# Mutating an antibody Fv against the TOFU-6 RRM domain

A helix-borne tryptophan offered its broad indole ring to the binder at this site on the RRM domain of embryonic developmental protein TOFU-6 from Caenorhabditis elegans. All structures and binding effects described here were computed, not measured.

Target: AGFHIRNIPKAWNDWNLFHVFQNFGKVSYCRVVGQSNDGQVQLGFVNMMSVADADEVRKNLNDGNLIGENFTLKVTDHKN

Starting Fv: VH: QVQLQESGPGLVKPSETLSLTCTVSGSSLLSSTFHWVRQPPGKGLEGLGVIRFKGKKRYNSALMSRVTISKDNSKSQVSLKMSSLTAADTAVYYCARNSITSPGMVWGQGTTVTVSS VL: DIQMTQSPSSLSASLGDRVTISCSASQGIFSFLNWYQQKPDGTVKLLIYYASSLQSGVPSRFSGSGSGTDYTLTISSLQPEDIATYYCQQQYDILVTFGGGTKLEIK

Predicted starting complex, target first:
């Protein structure tokens, strides 16, 4: 079960993204893959190990946003 | 600046229940995960369990029948309870924190617990 | 739980020596491995995260390497302040686990 992640801070790498999603369950794949069109933020993908883990992510979104202390990630379902 | 301070009884009798408290001071609890780790005298570090910032928990499988971790957000405290103590539970007990954006753990100073008749 | 096996359990080396410490996981952990230094007073300090990334403020003589199940901490030129016990720790699973430790002494 996978997610497309937008608005990733430019200073983050795969470790940061993994650590965020690890709080919701087991992460099976995590990658920061590129920059947005304007170059101000990064884009990435996260796959959770199970549907239950992915459902935990979804229930912590506010209108598609995962809000943290110093970040807001935009999280949408990713189709294979 | 996040700081962690463990507190507890120091000396406990076998078969009793250990209760430890970790008082957390600092800015934000939004994205923090808390761990309890112990170290018996002359031995290595052993993770006891974890509580995620939303309250979900996981415990060391060898100890899970005896260990409970809880969090009180209003008091900024993380607690450990461990039942059925034996001499093998004598150790320094640490609480530790991962923030969602920082690598590794920030450790408390530890509190020594001795289990003795 | 993911088991971490660390070797050697103790090591005695001379100042200036290159020191290596090995850590093996019971399954692949995808480089989500940290190294910690525990000083004799019990304080624990992060040295290396994500297998090879040096923590801010840690001397460059420390380095980490490895992938899959097998990881190594290297001290390129041993200094007196490096007397400590070193632990690897996986952070792939939310339930973190540690290697058995390597006590490092200067002979």
């Amino acid at each position: 079960a996978g997610f497309h992640i937008r608005n990733i801070p430019k200073a983050w790498n795969d470790w940061n993204l993994f650590h965020v999603f690890q709080n919701f369950g087991k992460v099976s794949y995590c990658r920061v893959v590129g920059q947005s069109n304007d170059g101000q933020v990064q884009l990435g993908f996260v796959n959770m190990m199970s549907v239950a883990d992915a459902d935990e992510v979804r229930k912590n979104l506010n209108d598609g946003n995962l809000i943290g202390e110093n970040f807001t990630l935009k999280v949408t379902d990713h189709k294979n | 600046q996040v700081q962690l301070q463990e507190s507890g009884p120091g000396l406990v009798k076998p078969s009793e229940t250990l209760s430890l408290t970790c008082t957390v001071s600092g800015s934000s609890l939004l994205s923090s995960t808390f761990h309890w780790v112990r170290q018996p005298p002359g031995k290595g570090l052993e993770g006891l369990g974890v509580i995620r910032f939303k309250g979900k928990k996981r415990y060391n499988s060898a100890l899970m029948s005896r260990v409970t971790i809880s969090k009180d957000n209003s008091k900024s405290q993380v607690s450990l309870k461990m039942s059925s103590l034996t001499a093998a539970d004598t150790a320094v007990y640490y609480c530790a924190r991962n923030s969602i954006t920082s690598p590794g753990m920030v450790w408390g100073q530890g509190t020594t617990v001795t289990v003795s008749s | 739980d993911i088991q971490m096996t660390q070797s050697p359990s103790s090591l005695s080396a001379s100042l200036g020596d290159r020191v290596t410490i090995s850590c093996s996981a019971s399954q692949g952990i995808f480089s989500f491995l940290n190294w910690y230094q525990q000083k004799p007073d019990g304080t624990v300090k992060l040295l290396i995260y994500y297998a090879s990334s040096l923590q801010s403020g840690v001397p460059s003589r420390f380095s980490g390497s490895g992938s899959g199940t097998d990881y190594t901490l290297t001290i390129s030129s041993l200094q007196p302040e490096d007397i400590a016990t070193y632990y690897c720790q996986q952070q792939y699973d939310i339930l973190v686990t540690f290697g058995g430790g390597t006590k490092l002494e200067i002979k």

Numbering is sequential along each chain. HC and LC mark the antibody's heavy and light chains; unprefixed residues belong to the target. Initially, LC aromatic residues lay against W15 and F18, while HC CDR2 met N23, F24, E56 and N60.

## 1. HC 99 and LC 94

The first mutant combined S to A at HC position 99, which lacked steady contact, with I to Q at LC position 94, which touched Q22. The predicted consequence for complex formation was no difference. The alanine's backbone hydrogen-bonded to H19 and the glutamine to the Q22 backbone, perhaps merely replacing bonds to water.

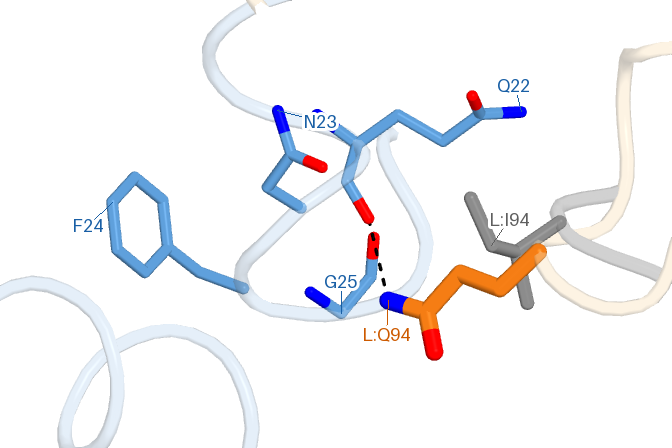
I to Q at LC position 94 near Q22, with the old side chain gray, the new orange and target residues blue. Only one of the repeated predictions is pictured each time, with dashes for its possible hydrogen bonds; a bond that most other predictions lack is treated as absent in the text.

## 2. HC 53, HC 99 and LC 92

F to P at HC position 53 (against N23 and F24) accompanied S to M at HC position 99 and Y to I at LC position 92 (against F18 and Q22). Predicted binding stayed put. LC I92 preserved both contacts, suggesting that they needed no ring. The proline lost F24, and the methionine found no partner.

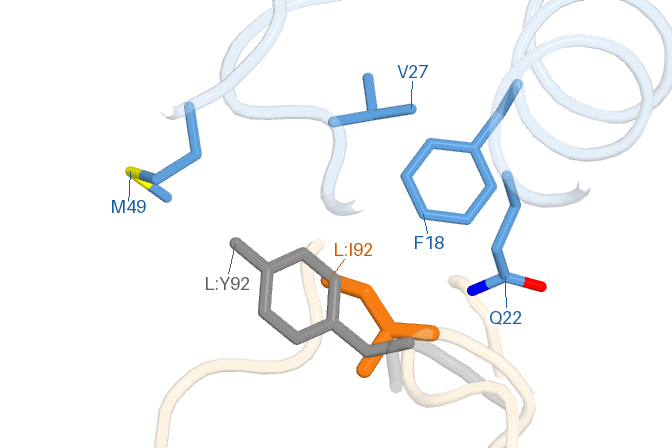
Y to I at LC position 92, near F18 and Q22.

## 3. HC 30, 54 and 102

The HC mutations were L to H at position 30 (grazing E69), K to S at position 54 (against N60) and S to T at position 102 (no steady contact). They left modelled binding essentially unchanged. None of the replacements more than brushed the target.

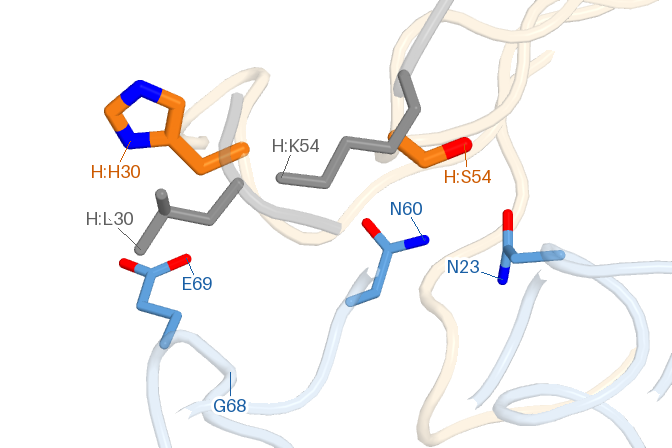
K to S at HC position 54 and L to H at HC position 30, with N23, N60 and E69.

## 4. HC 102

S to L at HC position 102, an unengaged CDR3 residue, made no appreciable difference to predicted complex formation. Leucine also lacked steady contact, which probably explained this.

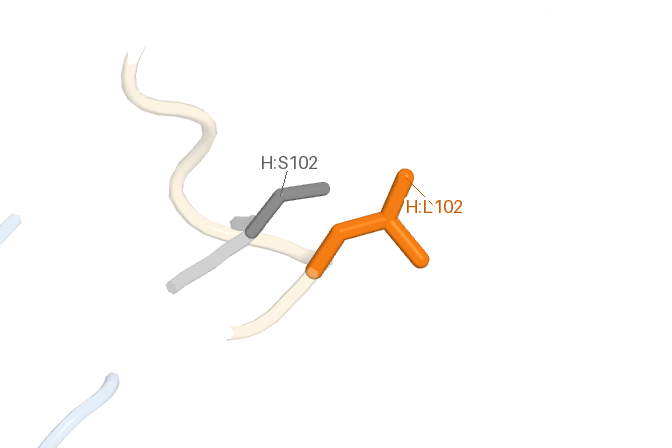
S to L at HC position 102, with no target residue near enough to draw.

## 5. LC 92

Y to F at LC position 92 altered a residue that rested on F18 and bonded to Q22 through its backbone. Computed binding held level. Phenylalanine leaned on K26 instead, apparently an even trade.

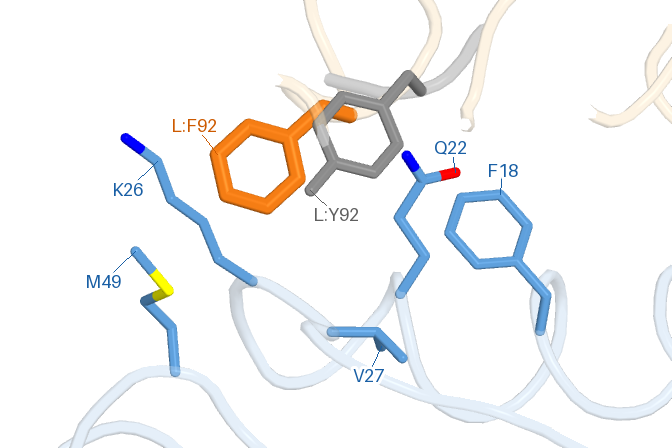
Y to F at LC position 92, with F18, Q22 and K26.

## 6. HC 52 and 101

R to L at HC position 52, against N23, was paired with T to D at HC position 101, against W12 and F71. The pair strengthened predicted binding and became the running best. Leucine retained N23, aspartate only skimmed W12, N16 and N70, and HC I100 gained W12. Leucine may have been cheaper to bury than charged arginine, but neither mutation was tested alone.

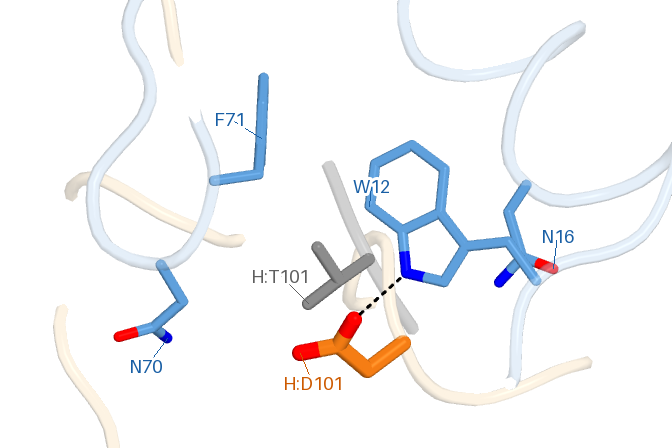
T to D at HC position 101, with W12, N16, N70 and F71.

## 7. HC 30, HC 52 and LC 94

This mutant carried L to S at HC position 30 (unengaged), L to I at HC position 52 (against N23) and I to F at LC position 94 (against Q22). The predicted consequence was a loss of binding. HC I52 kept N23 and phenylalanine added G25, but LC Q91 stopped packing against H19. Bulk at LC 94 may have displaced its loop.

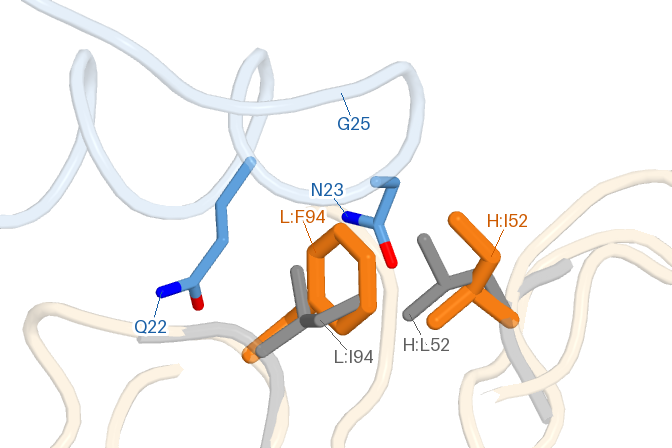
L to I at HC position 52 and I to F at LC position 94 near Q22, N23 and G25, with the old binder superposed on the new pose.

## 8. LC 94

With I to M at LC position 94, beside Q22, expected binding stayed where it was. Flexible methionine reached both H19 and Q22, while LC Q91 lost W15, so gains and losses plausibly cancelled.

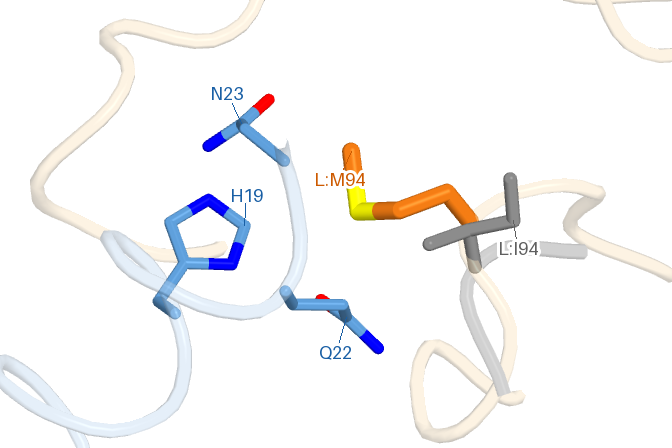
I to M at LC position 94, with H19 and Q22.

## 9. LC 34

N to V at LC position 34, which had grazed W15, left predicted binding much the same. Valine sat more firmly against the indole, but seemingly added little to an already well-covered ring.

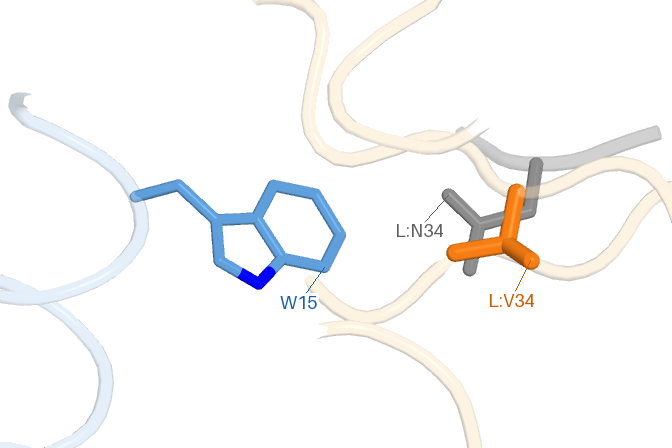
N to V at LC position 34, beside W15.

## 10. HC 31 and LC 91

S to N at HC position 31, against E69, joined Q to R at LC position 91, against W15 and H19. Modelled complex formation showed no real difference. Asparagine bonded to the E69 backbone, possibly offsetting the arginine's loss of W15.

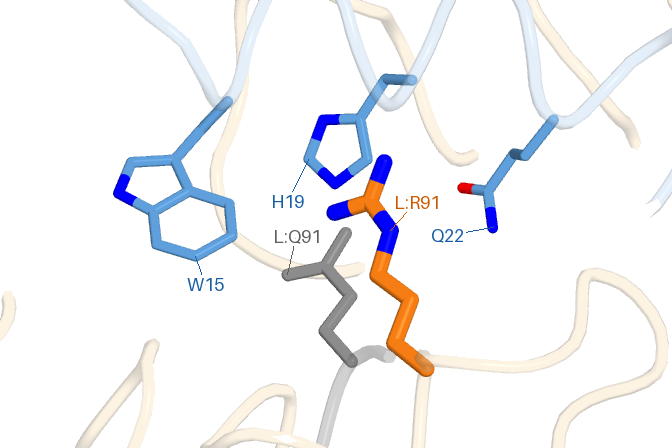
Q to R at LC position 91, with W15, H19 and Q22.

## 11. HC 53, HC 58 and LC 32

F to V at HC position 53 (against N23) came with R to D at HC position 58 (unengaged) and F to Y at LC position 32 (against W15, F18 and H19). Together they greatly strengthened predicted binding, giving a new running best.

The pose shifted. Valine made a backbone-to-backbone hydrogen bond with N23 and touched F24, aspartate approached K26, and tyrosine kept all three aromatic partners. HC T33 bonded to N23, and HC K56 formed a salt bridge with D53. A smaller side chain and a reversed charge near K26 may have let HC CDR2 settle closer, although no contribution was isolated.

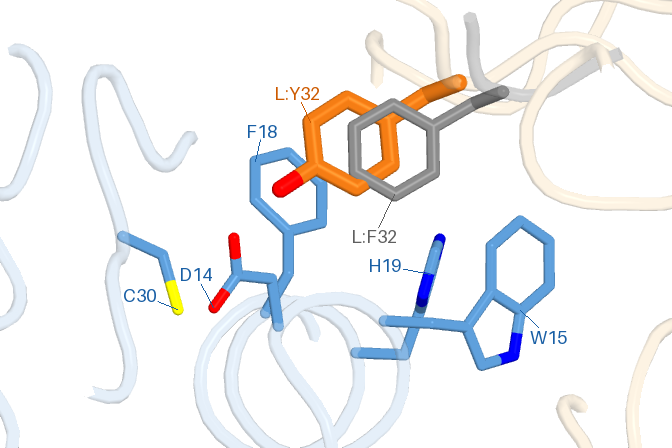
F to Y at LC position 32, with W15, F18 and H19.

## 12. HC 54

After K to R at HC position 54, which lay against N60, predicted binding stayed put. Arginine added a salt bridge with E56 and contact with K59, while HC T33 lost its backbone bond to N23, perhaps cancelling the benefit.

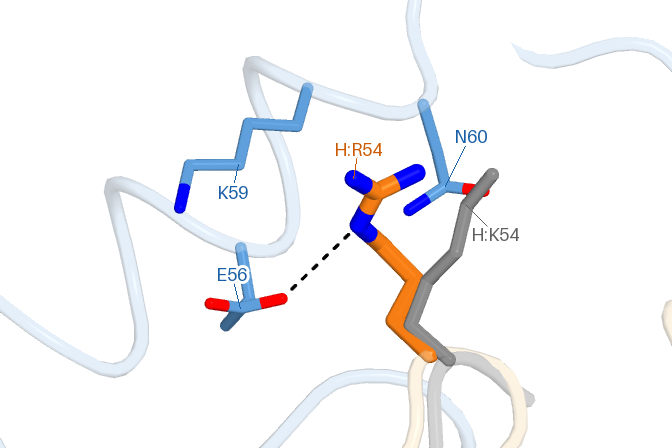
K to R at HC position 54, with E56, K59 and N60.

## 13. HC 97 and LC 49

R to I at HC position 97 (unengaged) and Y to F at LC framework position 49 (against W15) weakened modelled binding. Phenylalanine kept W15, isoleucine remained unengaged, and contacts around H19 were rearranged. These changes did not clearly explain the loss.

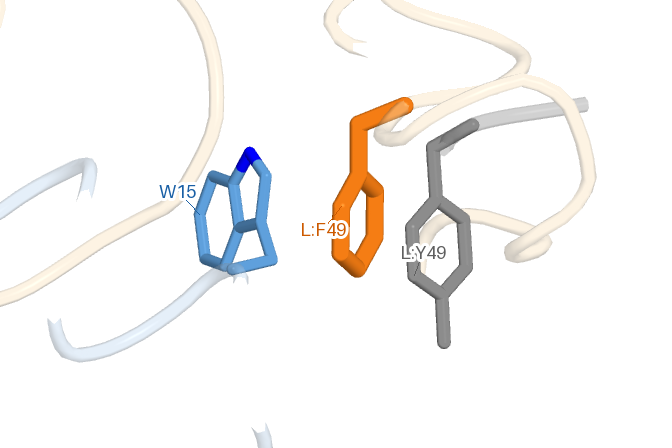
Y to F at LC position 49, beside W15.

## 14. LC 91

Q to R at LC position 91 returned alone; the glutamine had touched H19 and made backbone bonds to H19 and Q22. The predicted consequence was a gain, and this mutant became the running best. Arginine lost the Q22 bond but spanned W15 and H19. Its flat, cationic end suits aromatic rings, and the pose acquired since mutant 10 may have accommodated it better.

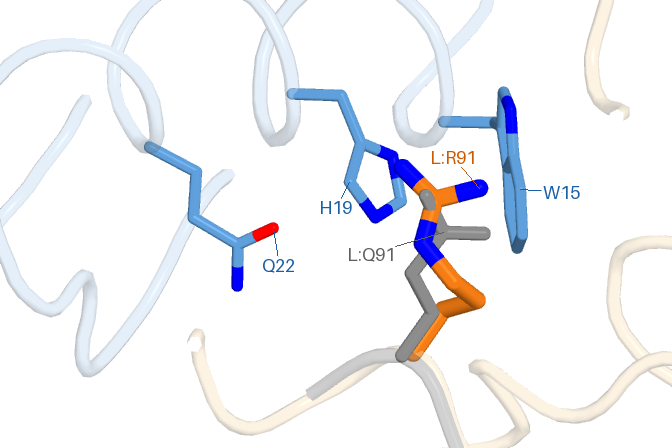
Q to R at LC position 91, near W15, H19 and Q22.

## 15. LC 32, 93 and 94

The LC mutations were Y to K at position 32 (against W15, F18 and H19), D to N at position 93 (salt-bridged to K26) and I to S at position 94 (against Q22 and K26). Predicted binding went down sharply. The complex could not be placed reliably, so new contacts were unknown. Removing aromatic packing, a charge pair and a hydrophobic contact together was probably too costly.

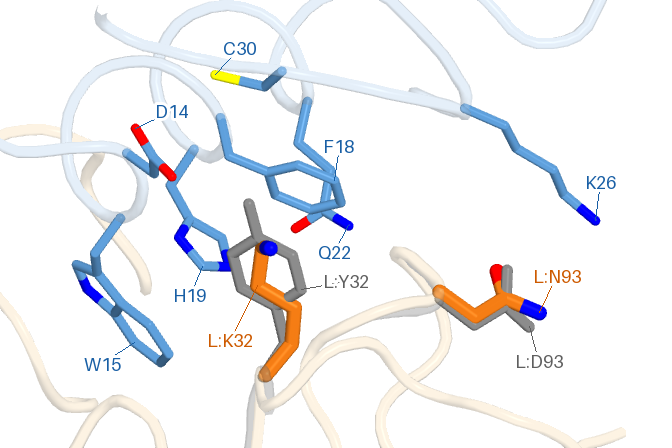
Y to K at LC position 32 and D to N at LC position 93 near W15, F18 and K26, with the mutant superposed on the earlier pose.

## 16. LC 94

I to L at LC position 94, which rested on Q22 and K26, greatly weakened computed binding. Leucine added G25, but the salt bridge from HC D58 to K26 disappeared, as did LC Y32's contact with H19. Like phenylalanine earlier, a side chain branching farther from the backbone may have pushed toward G25 and unsettled its neighbours.

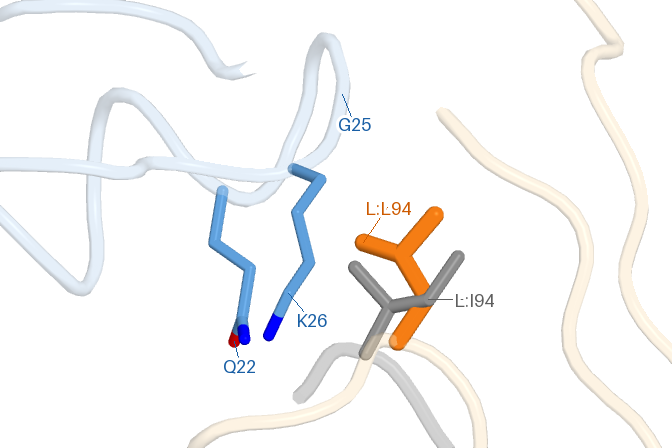
I to L at LC position 94, with Q22, G25 and K26.

## 17. HC 54

K to R at HC position 54, still against N60, was repeated. The predicted consequence for complex formation was a gain, and the mutation was retained. Arginine salt-bridged E56 and lay against F24, K59 and N60, despite K59's like charge. The F24 contact, absent in mutant 12, may have made the difference once LC R91 was present.

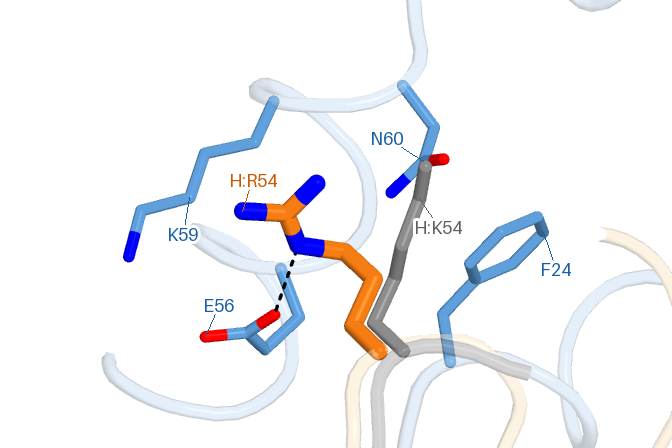
K to R at HC position 54, with F24, E56, K59 and N60.

## What the predictions favored

Mutant 17 was the best overall, inheriting the mutations of mutants 6, 11 and 14, and was predicted to bind far better than the starting Fv.

Final Fv: VH: QVQLQESGPGLVKPSETLSLTCTVSGSSLLSSTFHWVRQPPGKGLEGLGVILVRGKKDYNSALMSRVTISKDNSKSQVSLKMSSLTAADTAVYYCARNSIDSPGMVWGQGTTVTVSS VL: DIQMTQSPSSLSASLGDRVTISCSASQGIFSYLNWYQQKPDGTVKLLIYYASSLQSGVPSRFSGSGSGTDYTLTISSLQPEDIATYYCQQRYDILVTFGGGTKLEIK

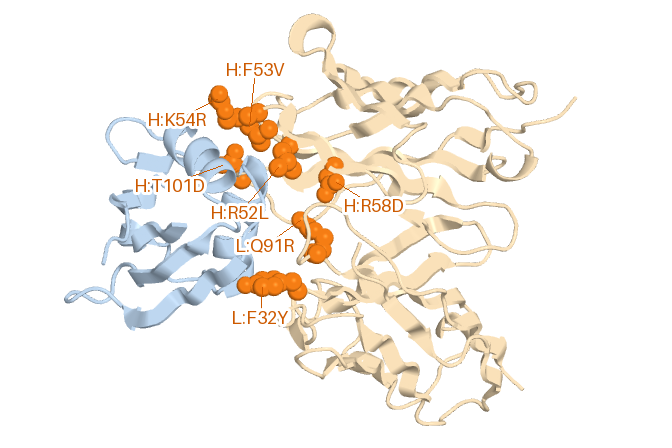
The final complex, with the target pale blue, the binder pale orange and mutated side chains as orange spheres.

The predictions favored aromatic residues at LC 32, 49 and 50 around W15, with LC R91 against H19. HC L52, V53 and I100 supplied aliphatic packing over N23 and F24, reinforced by hydrogen bonds to N23. Complementary charges completed the interface: HC D58 and LC D93 for K26, HC R54 for E56, and HC K56 for D53.

They disfavored leucine, and possibly phenylalanine, in place of LC I94, as well as combined polar replacements at LC 32, 93 and 94 and the paired mutations at HC 97 and LC 49. Extra contacts alone often achieved nothing, and a neutral mutation could merit another attempt once its surroundings had changed.